User: The target is a resolvase/invertase-type recombinase catalytic domain-containing protein from Pseudonocardiaceae.

Target sequence: MSNLKPLAYGYLRLSPEIDDGTVRVIELKVKQHAEALGYEFATYFYEDGSGCFSAWNELLTEVQRADAHHVIVPSLDHLTSHPILRLSLLQRAQEAKVEVHELSDE

Starting nanobody, numbered sequentially: QVQLQESGGGLVQAGGSLRLSCAASGTIFSLANMGWYRQAPGKEREFVATIFRNGSIKYADSVKGRFTISRDNAKNTVYLQMNSLKPEDTAVYYCAVLVGYRYYRRYWGQGTQVTVSS

Here is the predicted structure of the unmutated complex.
């Protein structure tokens, strides 16, 4: 049996205050959302609370390597809460032909 | 696989100082985020401070200005300098490390007791 579904990846920004059980709940919701949209869920990338975007940049590299086009985030605040920086990060995803999906886009 | 060993706890009078240390092994230390947490009896564990691999630092509001986190990558060690200690700082202090971008795992030390007498 072959898998014909497009791939999707998860991206989570996790602060040092977050409880590990809460992380597992968010992971499940992201995976289930990807499957509900008709995608095959690949894996997660995790950003820390330092304000950097190293994991985001590595995710975009992996998405291009895998010929994928879909990233699921719990909300756009996981990219950043800063409006101007958010537009810049989304522009980089668009340039990589990546669509970013929020859980709230149901 | 990751091993964390805290030291430097003890009994100290209010207003005093202690320096906690945490030696790490079993990970690439310079690529890890290192943190301190504490748990008083009957309370939930709370965040104290984190030093990220890029060198940026975050503190809980209750300790800002009194506590300083630092790391020495050559010694694979993170420190917590605790000044102006108060009885409410009494807790078991835990070192923690978070590694990697591809999986989420937080590893904990065994803890060291800090007791601040009034």
């Amino acid at each position: 049996m072959s898998n014909l579904k497009p791939l999707a990846y998860g991206y989570l920004r996790l602060s040092p205050e977050i409880d590990d059980g809460t992380v597992r709940v968010i992971e499940l919701k992201v995976k289930q959302h990807a499957e509900a949209l008709g995608y095959e869920f690949a894996t997660y990338f995790y950003e820390d609370g330092s304000g950097c975007f190293s994991a985001w940049n590595e995710l975009l590299t992996e998405v291009q390597r895998a010929d994928a086009h879909h990233v699921i985030v719990p909300s756009l605040d996981h990219l950043t809460s800063h409006p101007i920086l958010r537009l810049s990060l989304l522009q980089r995803a668009q340039e990589a032909k990546v669509e970013v999906h929020e859980l709230s886009d149901e | 696989q990751v091993q964390l060993q805290e030291s430097g706890g003890g009994l100290v009078q209010a207003g005093g100082s202690l320096r906690l240390s945490c030696a790490a092994s079993g990970t690439i230390f310079s690529l890890a985020n290192m943190g301190w947490y504490r748990q008083a009896p009957g309370k939930e564990r709370e965040f104290v401070a984190t030093i990220f691999r890029n060198g940026s630092i975050k503190y809980a509001d209750s300790v800002k200005g009194r506590f300083t986190i630092s790391r020495d990558n050559a010694k694979n060690t993170v420190y917590l300098q605790m000044n102006s200690l108060k009885p409410e700082d009494t807790a078991v202090y835990y070192c923690a490390v978070l590694v990697g971008y591809r999986y989420y795992r937080r590893y904990w030390g065994q803890g060291t007791q800090v007791t601040v007498s009034s």

Model: All structures and binding effects here are computed predictions, not measurements.

User: The binder's CDR3 residue Y101 makes a backbone hydrogen bond with target Y46 and rests against target S54, A55 and E58, while Y103 grazes target Y46. With Y101L and Y103P, does the binder hold on any differently?

Model: Yes, it is predicted to lose much of its hold, and the starting sequence remains the working design. No reliable pose emerges. Losing the Y101 ring or constraining the loop with proline could be responsible.

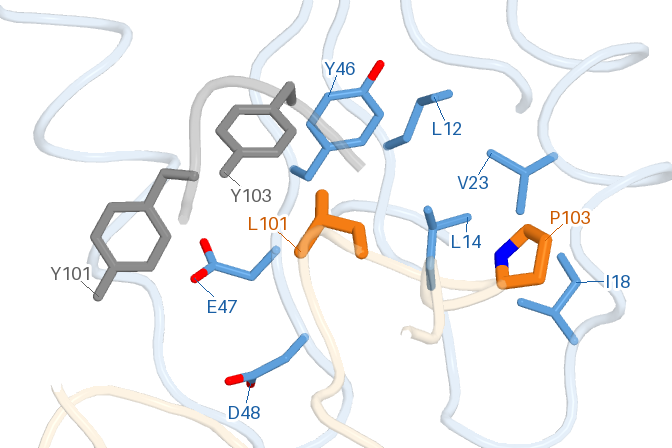
Y101L and Y103P overlaid on the earlier pose near target Y46, E47 and D48, with old side chains gray, new ones orange and target residues blue. Only one of the repeated predictions is pictured each time, with dashes for its possible hydrogen bonds; the discussion ignores those that don't recur across predictions.

User: In CDR2, T50 touches target P16, and F52 touches target P16, D48, G49 and S50. Tell me whether the T50I, F52Y variant gains or loses affinity.

Model: It gains predicted affinity and becomes the working design. I50 still meets P16, while Y52 keeps only D48, G49 and S50. Binder R106 loses a hydrogen bond to P16. Isoleucine may suit the nonpolar proline ring, and tyrosine the polar loop, but their contributions are not separated.

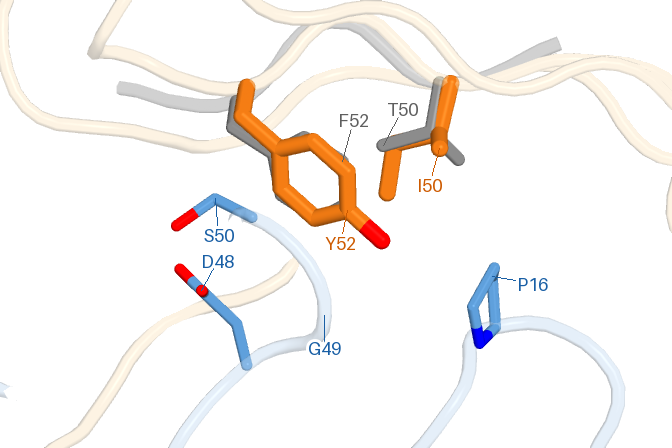
T50I and F52Y beside target P16, D48, G49 and S50.

User: Y52 lies against target D48 to S50, and Y103 skims target Y46. Does the Y52L, Y103H variant bind more tightly than the working design?

Model: No, far less tightly in the prediction, with no dependable pose. That target loop may need a broad aromatic face, though Y103H could also contribute.

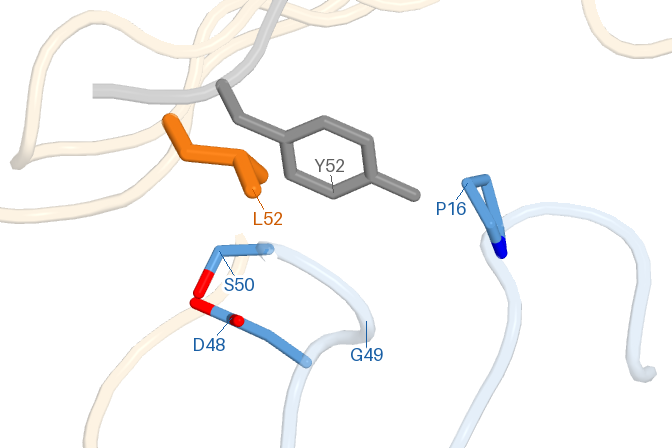
Y52L with target P16, D48, G49 and S50.

User: N33 in CDR1 hydrogen-bonds to target D48. With N33D, is binding tightened or loosened?

Model: Tightened, by the look of the model, so N33D joins the working design. D33 sits against D48, and binder R106 regains its bond to the target's P16 backbone. Neighboring acids ordinarily repel, so the local contact does not explain the gain.

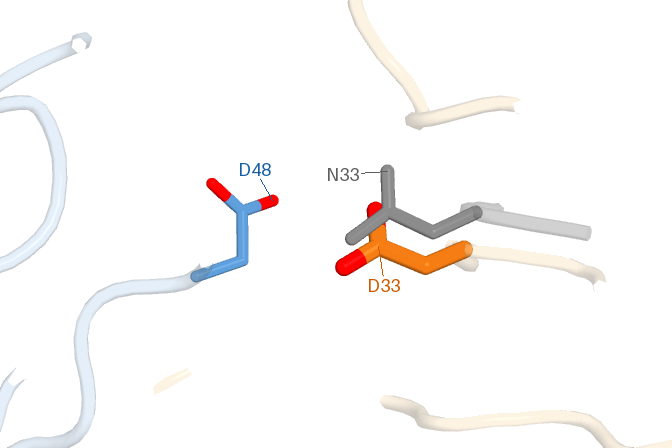
N33D next to target D48.

User: K58 in CDR2 touches target P16 and forms a salt bridge with E17. R106 in CDR3 hydrogen-bonds to the target backbone at P16 and I18 and pairs with D20. Is the effect of K58R with R106Y positive, negative or null?

Model: Strongly negative, as computed, and both are dropped. The model finds no convincing pose. Tyrosine cannot replace arginine's charge pairing, a plausible cause, although K58R is not cleared.

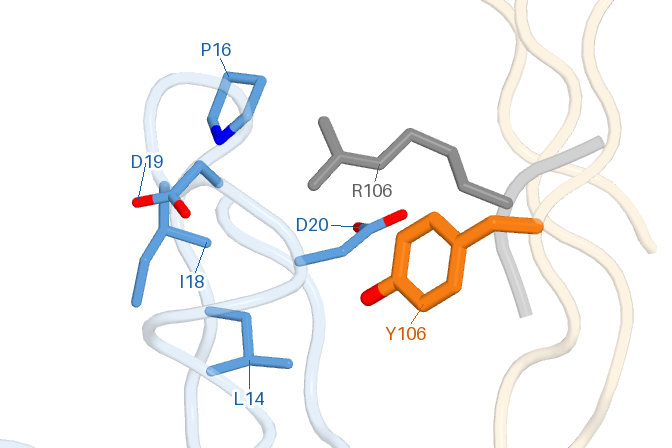
R106Y overlaid on the earlier pose near target P16, I18 and D20.

User: Binder N54 in CDR2 brushes target S50 and C52, and G100 in CDR3 has no lasting contact. Do N54S and G100M improve recognition?

Model: Yes, predicted recognition improves, and both enter the working design. Binder S54 remains peripheral, while M100 settles against target Y46 and D48, and R106 nestles against target D20. Binder Y101 gives up its backbone bond to Y46 and its contacts with target S54 and A55. Methionine plausibly fills empty space, but neither substitution is tried alone.

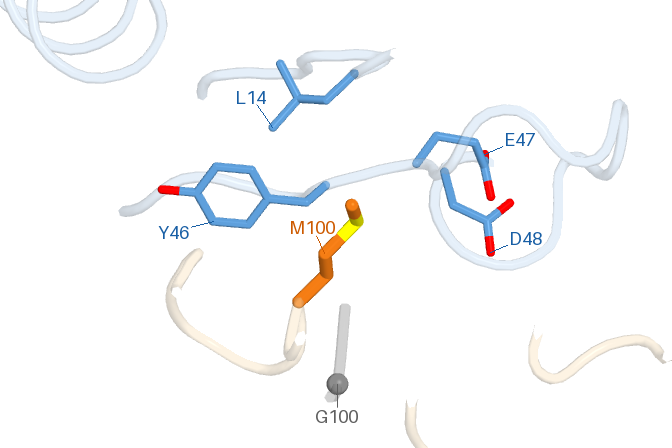
G100M among target L14, Y46, E47 and D48.

User: A32 in CDR1 makes no steady contact, and Y103 only grazes target Y46. If we swap in A32L and Y103G, does the hold change?

Model: Yes, the modelled hold weakens, so neither is kept. L32 stays off the target and G103 still grazes Y46, leaving the loss unexplained by contacts.

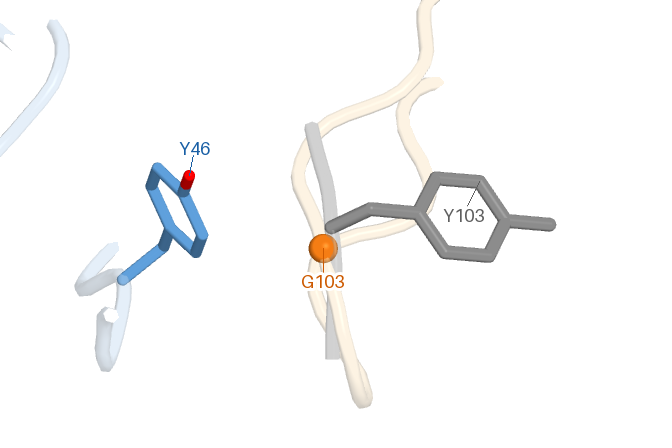
Y103G near target Y46.

User: R53 in CDR2 forms a salt bridge with target D48. Tell me whether R53S, together with Y103G at the interface's edge, gains or loses affinity.

Model: It loses predicted affinity and is set aside. S53 has no steady contact, and G103 remains marginal. The missing bridge is a likely cause, especially as the arginine may offset the charge crowding between binder D33 and target D48.

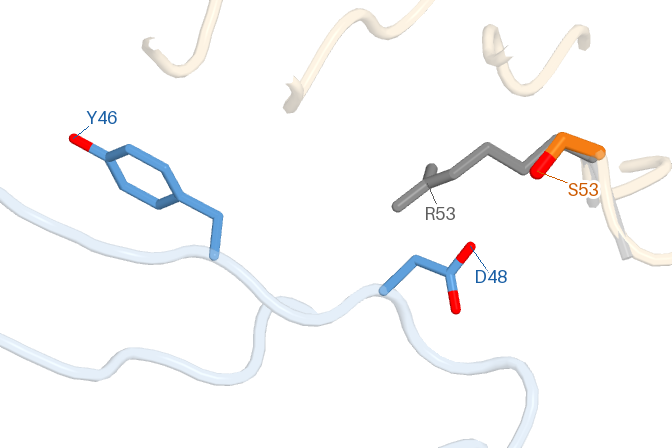
R53S with target Y46 and D48.

User: I28 in CDR1 has no persistent target contact. Does the I28T variant bind more tightly?

Model: No, it is expected to bind about as tightly, and I28 stays. T28 is also off the interface, which probably explains the indifference.

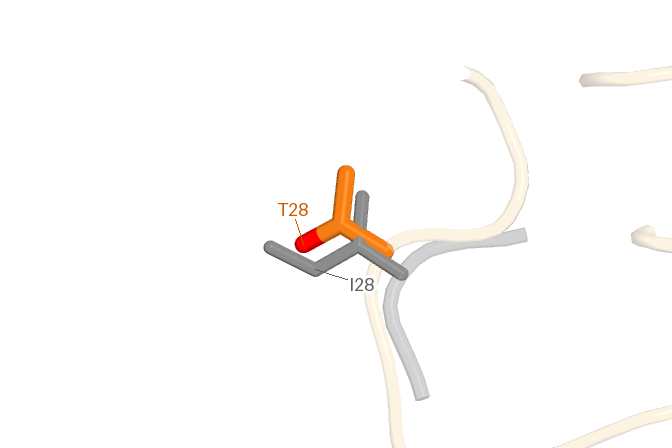
I28T, with no target residue close enough to draw.

User: F29 in CDR1 likewise lacks a steady contact. With F29L and Y103G, which removes the ring skimming target Y46, is binding tightened or loosened?

Model: Seemingly neither, in the prediction, so the working design stands. L29 stays off the target, G103 barely reaches Y46, and binder M100 adds a contact with target L14. Neither ring appears essential.

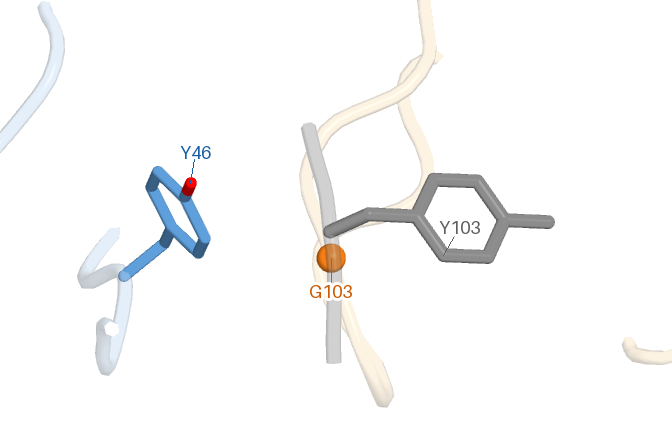
Y103G beside target Y46.

User: K58 pairs with target E17. Y104 in CDR3 lies against target L14, V23 and Y46, hydrogen-bonds to D20 and makes a backbone hydrogen bond with R24. Is the effect of K58R with Y104L positive, negative or null?

Model: Negative by a large predicted margin, and both are discarded. R58 keeps the bridge and touches P16. L104 keeps the three nonpolar contacts but loses both hydrogen bonds, and binder R106 fits less closely against D20. This suggests the site wants tyrosine's polar tip as well as its bulk, although K58R, present in both this and an earlier large loss, may share the blame.

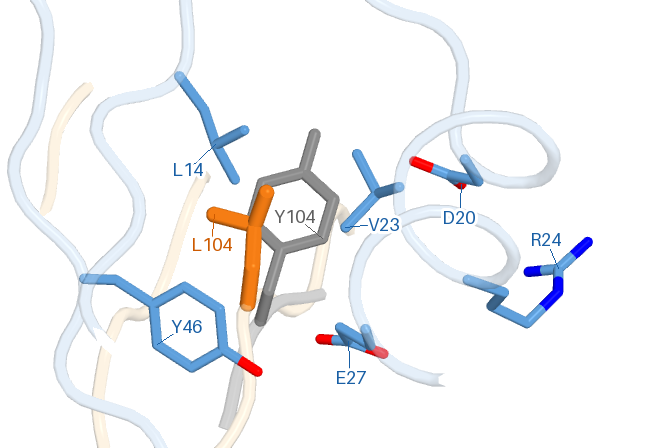
Y104L among target L14, D20, V23, R24 and Y46.

User: D33 sits against target D48, and binder S54 brushes target S50 and C52. Do D33G and S54R improve recognition?

Model: No, computed recognition worsens, and the working design is unchanged. G33 loses the D48 contact and R54 only grazes the target's S54, though binder M100 picks up target L14. Glycine may leave a gap or loosen CDR1, or the long arginine may fit poorly.

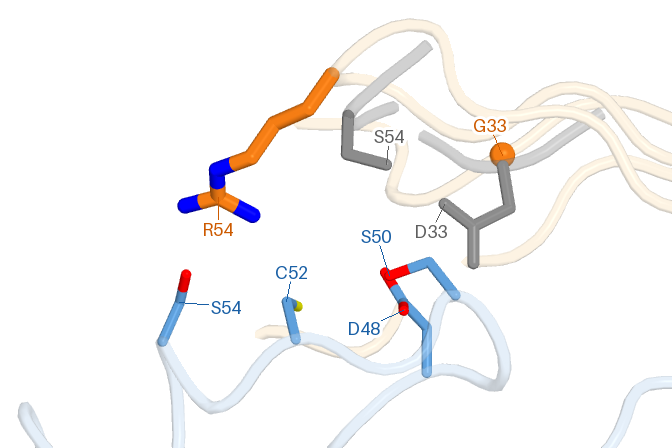
D33G and S54R near target D48, S50, C52 and S54.

User: Y52 covers target D48 to S50, while R105 in CDR3 has no steady contact. If we swap in Y52N and R105D, does the binder hold on differently?

Model: Yes, its predicted hold falls sharply, with no trustworthy pose, so neither is retained. As with Y52L, removing the ring accompanies a large loss, hinting that it matters. An added acid near this acidic surface could also hurt.

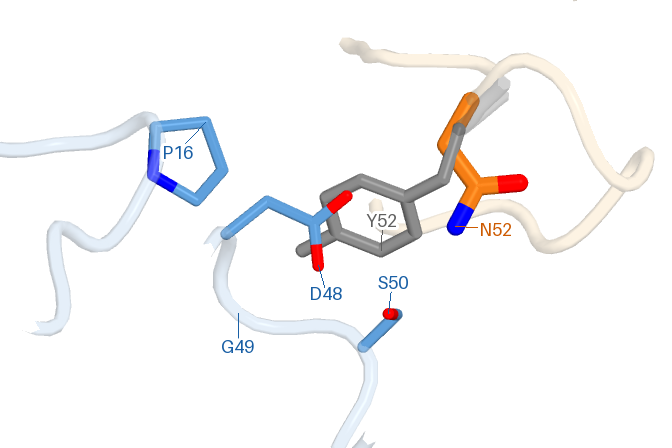
Y52N with target P16, D48, G49 and S50.

User: Tell me whether Y103G alone, removing the ring that grazes target Y46, gains or loses affinity.

Model: Neither; predicted affinity is essentially unchanged, and Y103 stays. G103 still skims Y46, and binder M100 gains target L14. This points to A32L and R53S as the likely causes of their variants' losses.

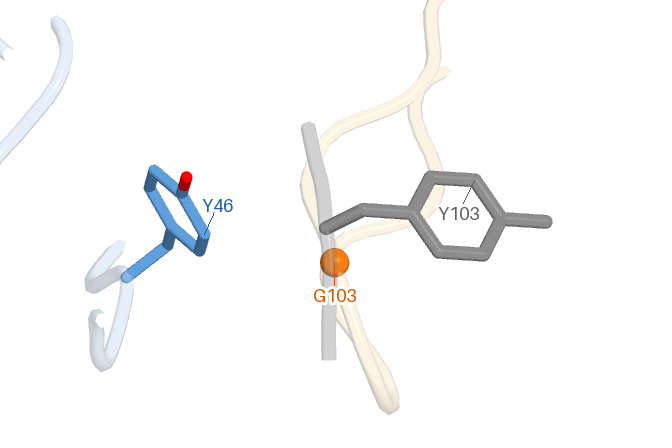
Y103G alone, near target Y46.

User: In CDR3, V99 has no steady contact and R102 lightly touches target T43 and Y46. Does the V99R, R102P variant bind more tightly?

Model: No, less tightly as modelled, and it is not adopted. Neither new residue engages the target. An altered loop shape is possible, but the contacts give no clear reason.

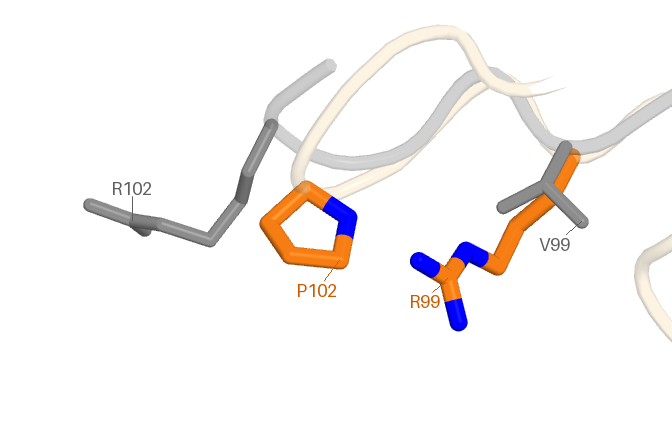
V99R and R102P, with no target residue close enough to draw.

User: R106 bonds to the target backbone at P16 and I18, and both rests on and pairs with D20. With R106N, is binding tightened or loosened?

Model: Greatly loosened, the prediction suggests, with no credible pose, so R106 stays. Asparagine, like the earlier tyrosine, is uncharged, and it is much shorter than arginine. It probably cannot span the backbone oxygens and the acid together.

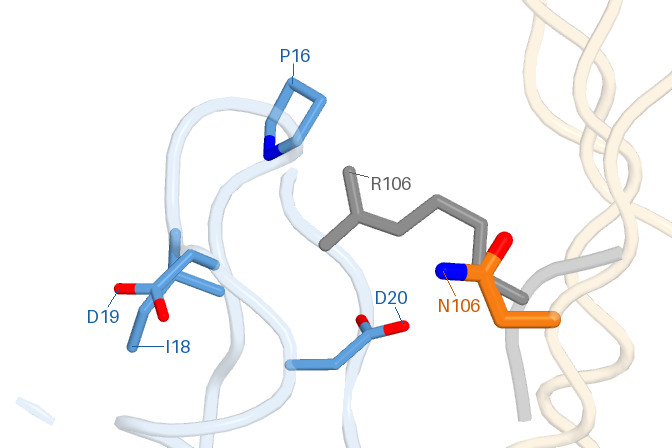
R106N overlaid on the earlier pose near target P16, I18 and D20.

User: R102 only brushes target T43 and Y46. Is the effect of R102P alone positive, negative or null?

Model: Null, as computed, so it is not carried forward. P102 brushes target Y44 and Y46. Since proline is tolerated here, V99R probably drove the paired loss.

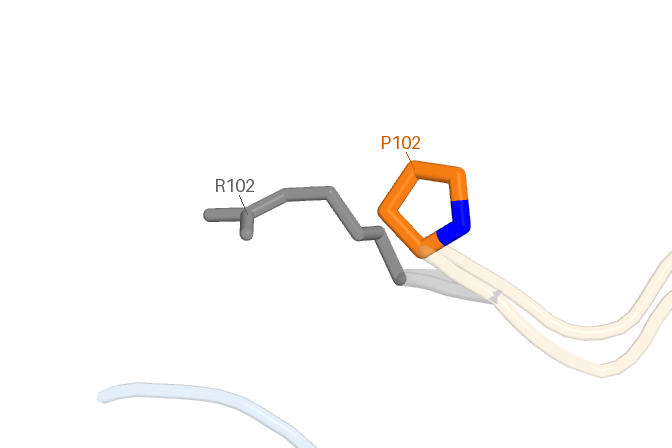
R102P, with no target residue close enough to draw.

User: S56 in CDR2 barely reaches target S50. Does S56H improve recognition?

Model: No; predicted recognition is about the same, and S56 stays. H56 leans on S50 and hydrogen-bonds to its backbone, but a bond at the rim may merely replace one to water.

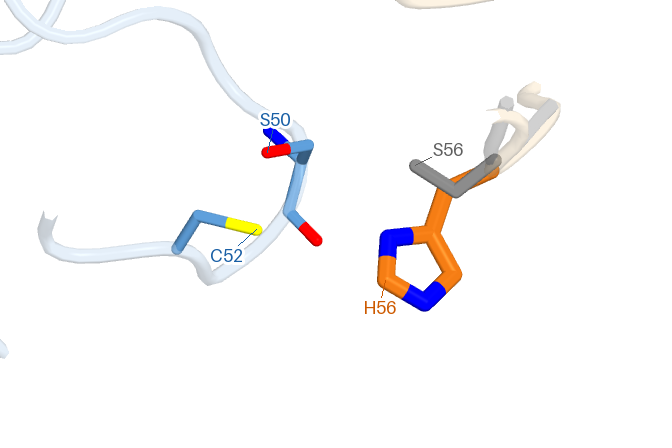
S56H beside target S50 and C52.

User: M34 in CDR1 makes no steady target contact. If we swap in M34S, does the hold change?

Model: Not really; the modelled hold is as before, and M34 stays. S34 does not engage the target either, presumably why it matters little.

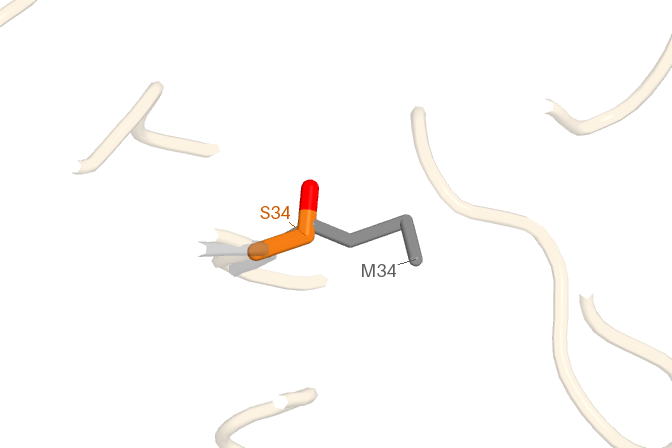
M34S, with no target residue close enough to draw.

User: Which design comes out best overall?

Model: The working design with N33D, T50I, F52Y, N54S and G100M. Its predicted binding is far better than the start's, and its interface is modelled with confidence.

Final sequence: QVQLQESGGGLVQAGGSLRLSCAASGTIFSLADMGWYRQAPGKEREFVAIIYRSGSIKYADSVKGRFTISRDNAKNTVYLQMNSLKPEDTAVYYCAVLVMYRYYRRYWGQGTQVTVSS

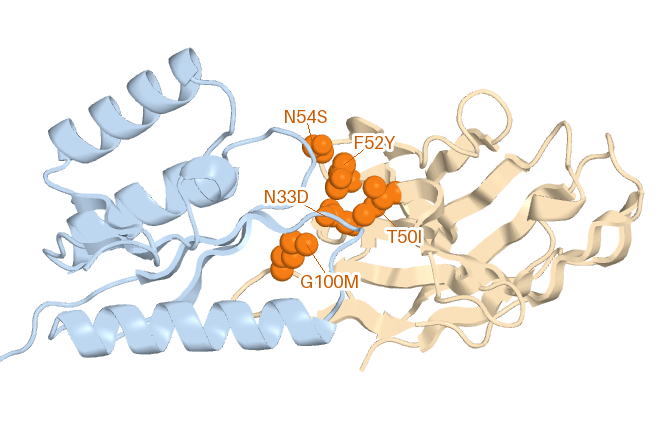
The final complex, with the target pale blue, the binder pale orange and side chains that differ from the start as orange spheres.

User: What does this target want from a binder?

Model: The predictions favor engaging two patches. On the target's L14 to R24 stretch, the clearest need is arginine at binder 106, joining the backbone and D20. Tyrosine at 104 appears to supply both nonpolar contact and hydrogen bonds. Binder Y37, F47 and I50 surround target P16, and K58 pairs with target E17, though Y37 and F47 are never varied.

On the target's Y46 to S50 stretch, the predictions favor an aromatic ring at binder 52, a positive charge at 53, methionine at 100 and, unexpectedly, aspartate at 33. Only that last preference rests on a lone substitution.

Binder positions 28, 29, 34, 56, 102 and 103 tolerate some change without predicted gain. The predictions argue against replacing R106 and, less directly, against removing the rings at 52 and 104, losing R53, or introducing L32 or R99.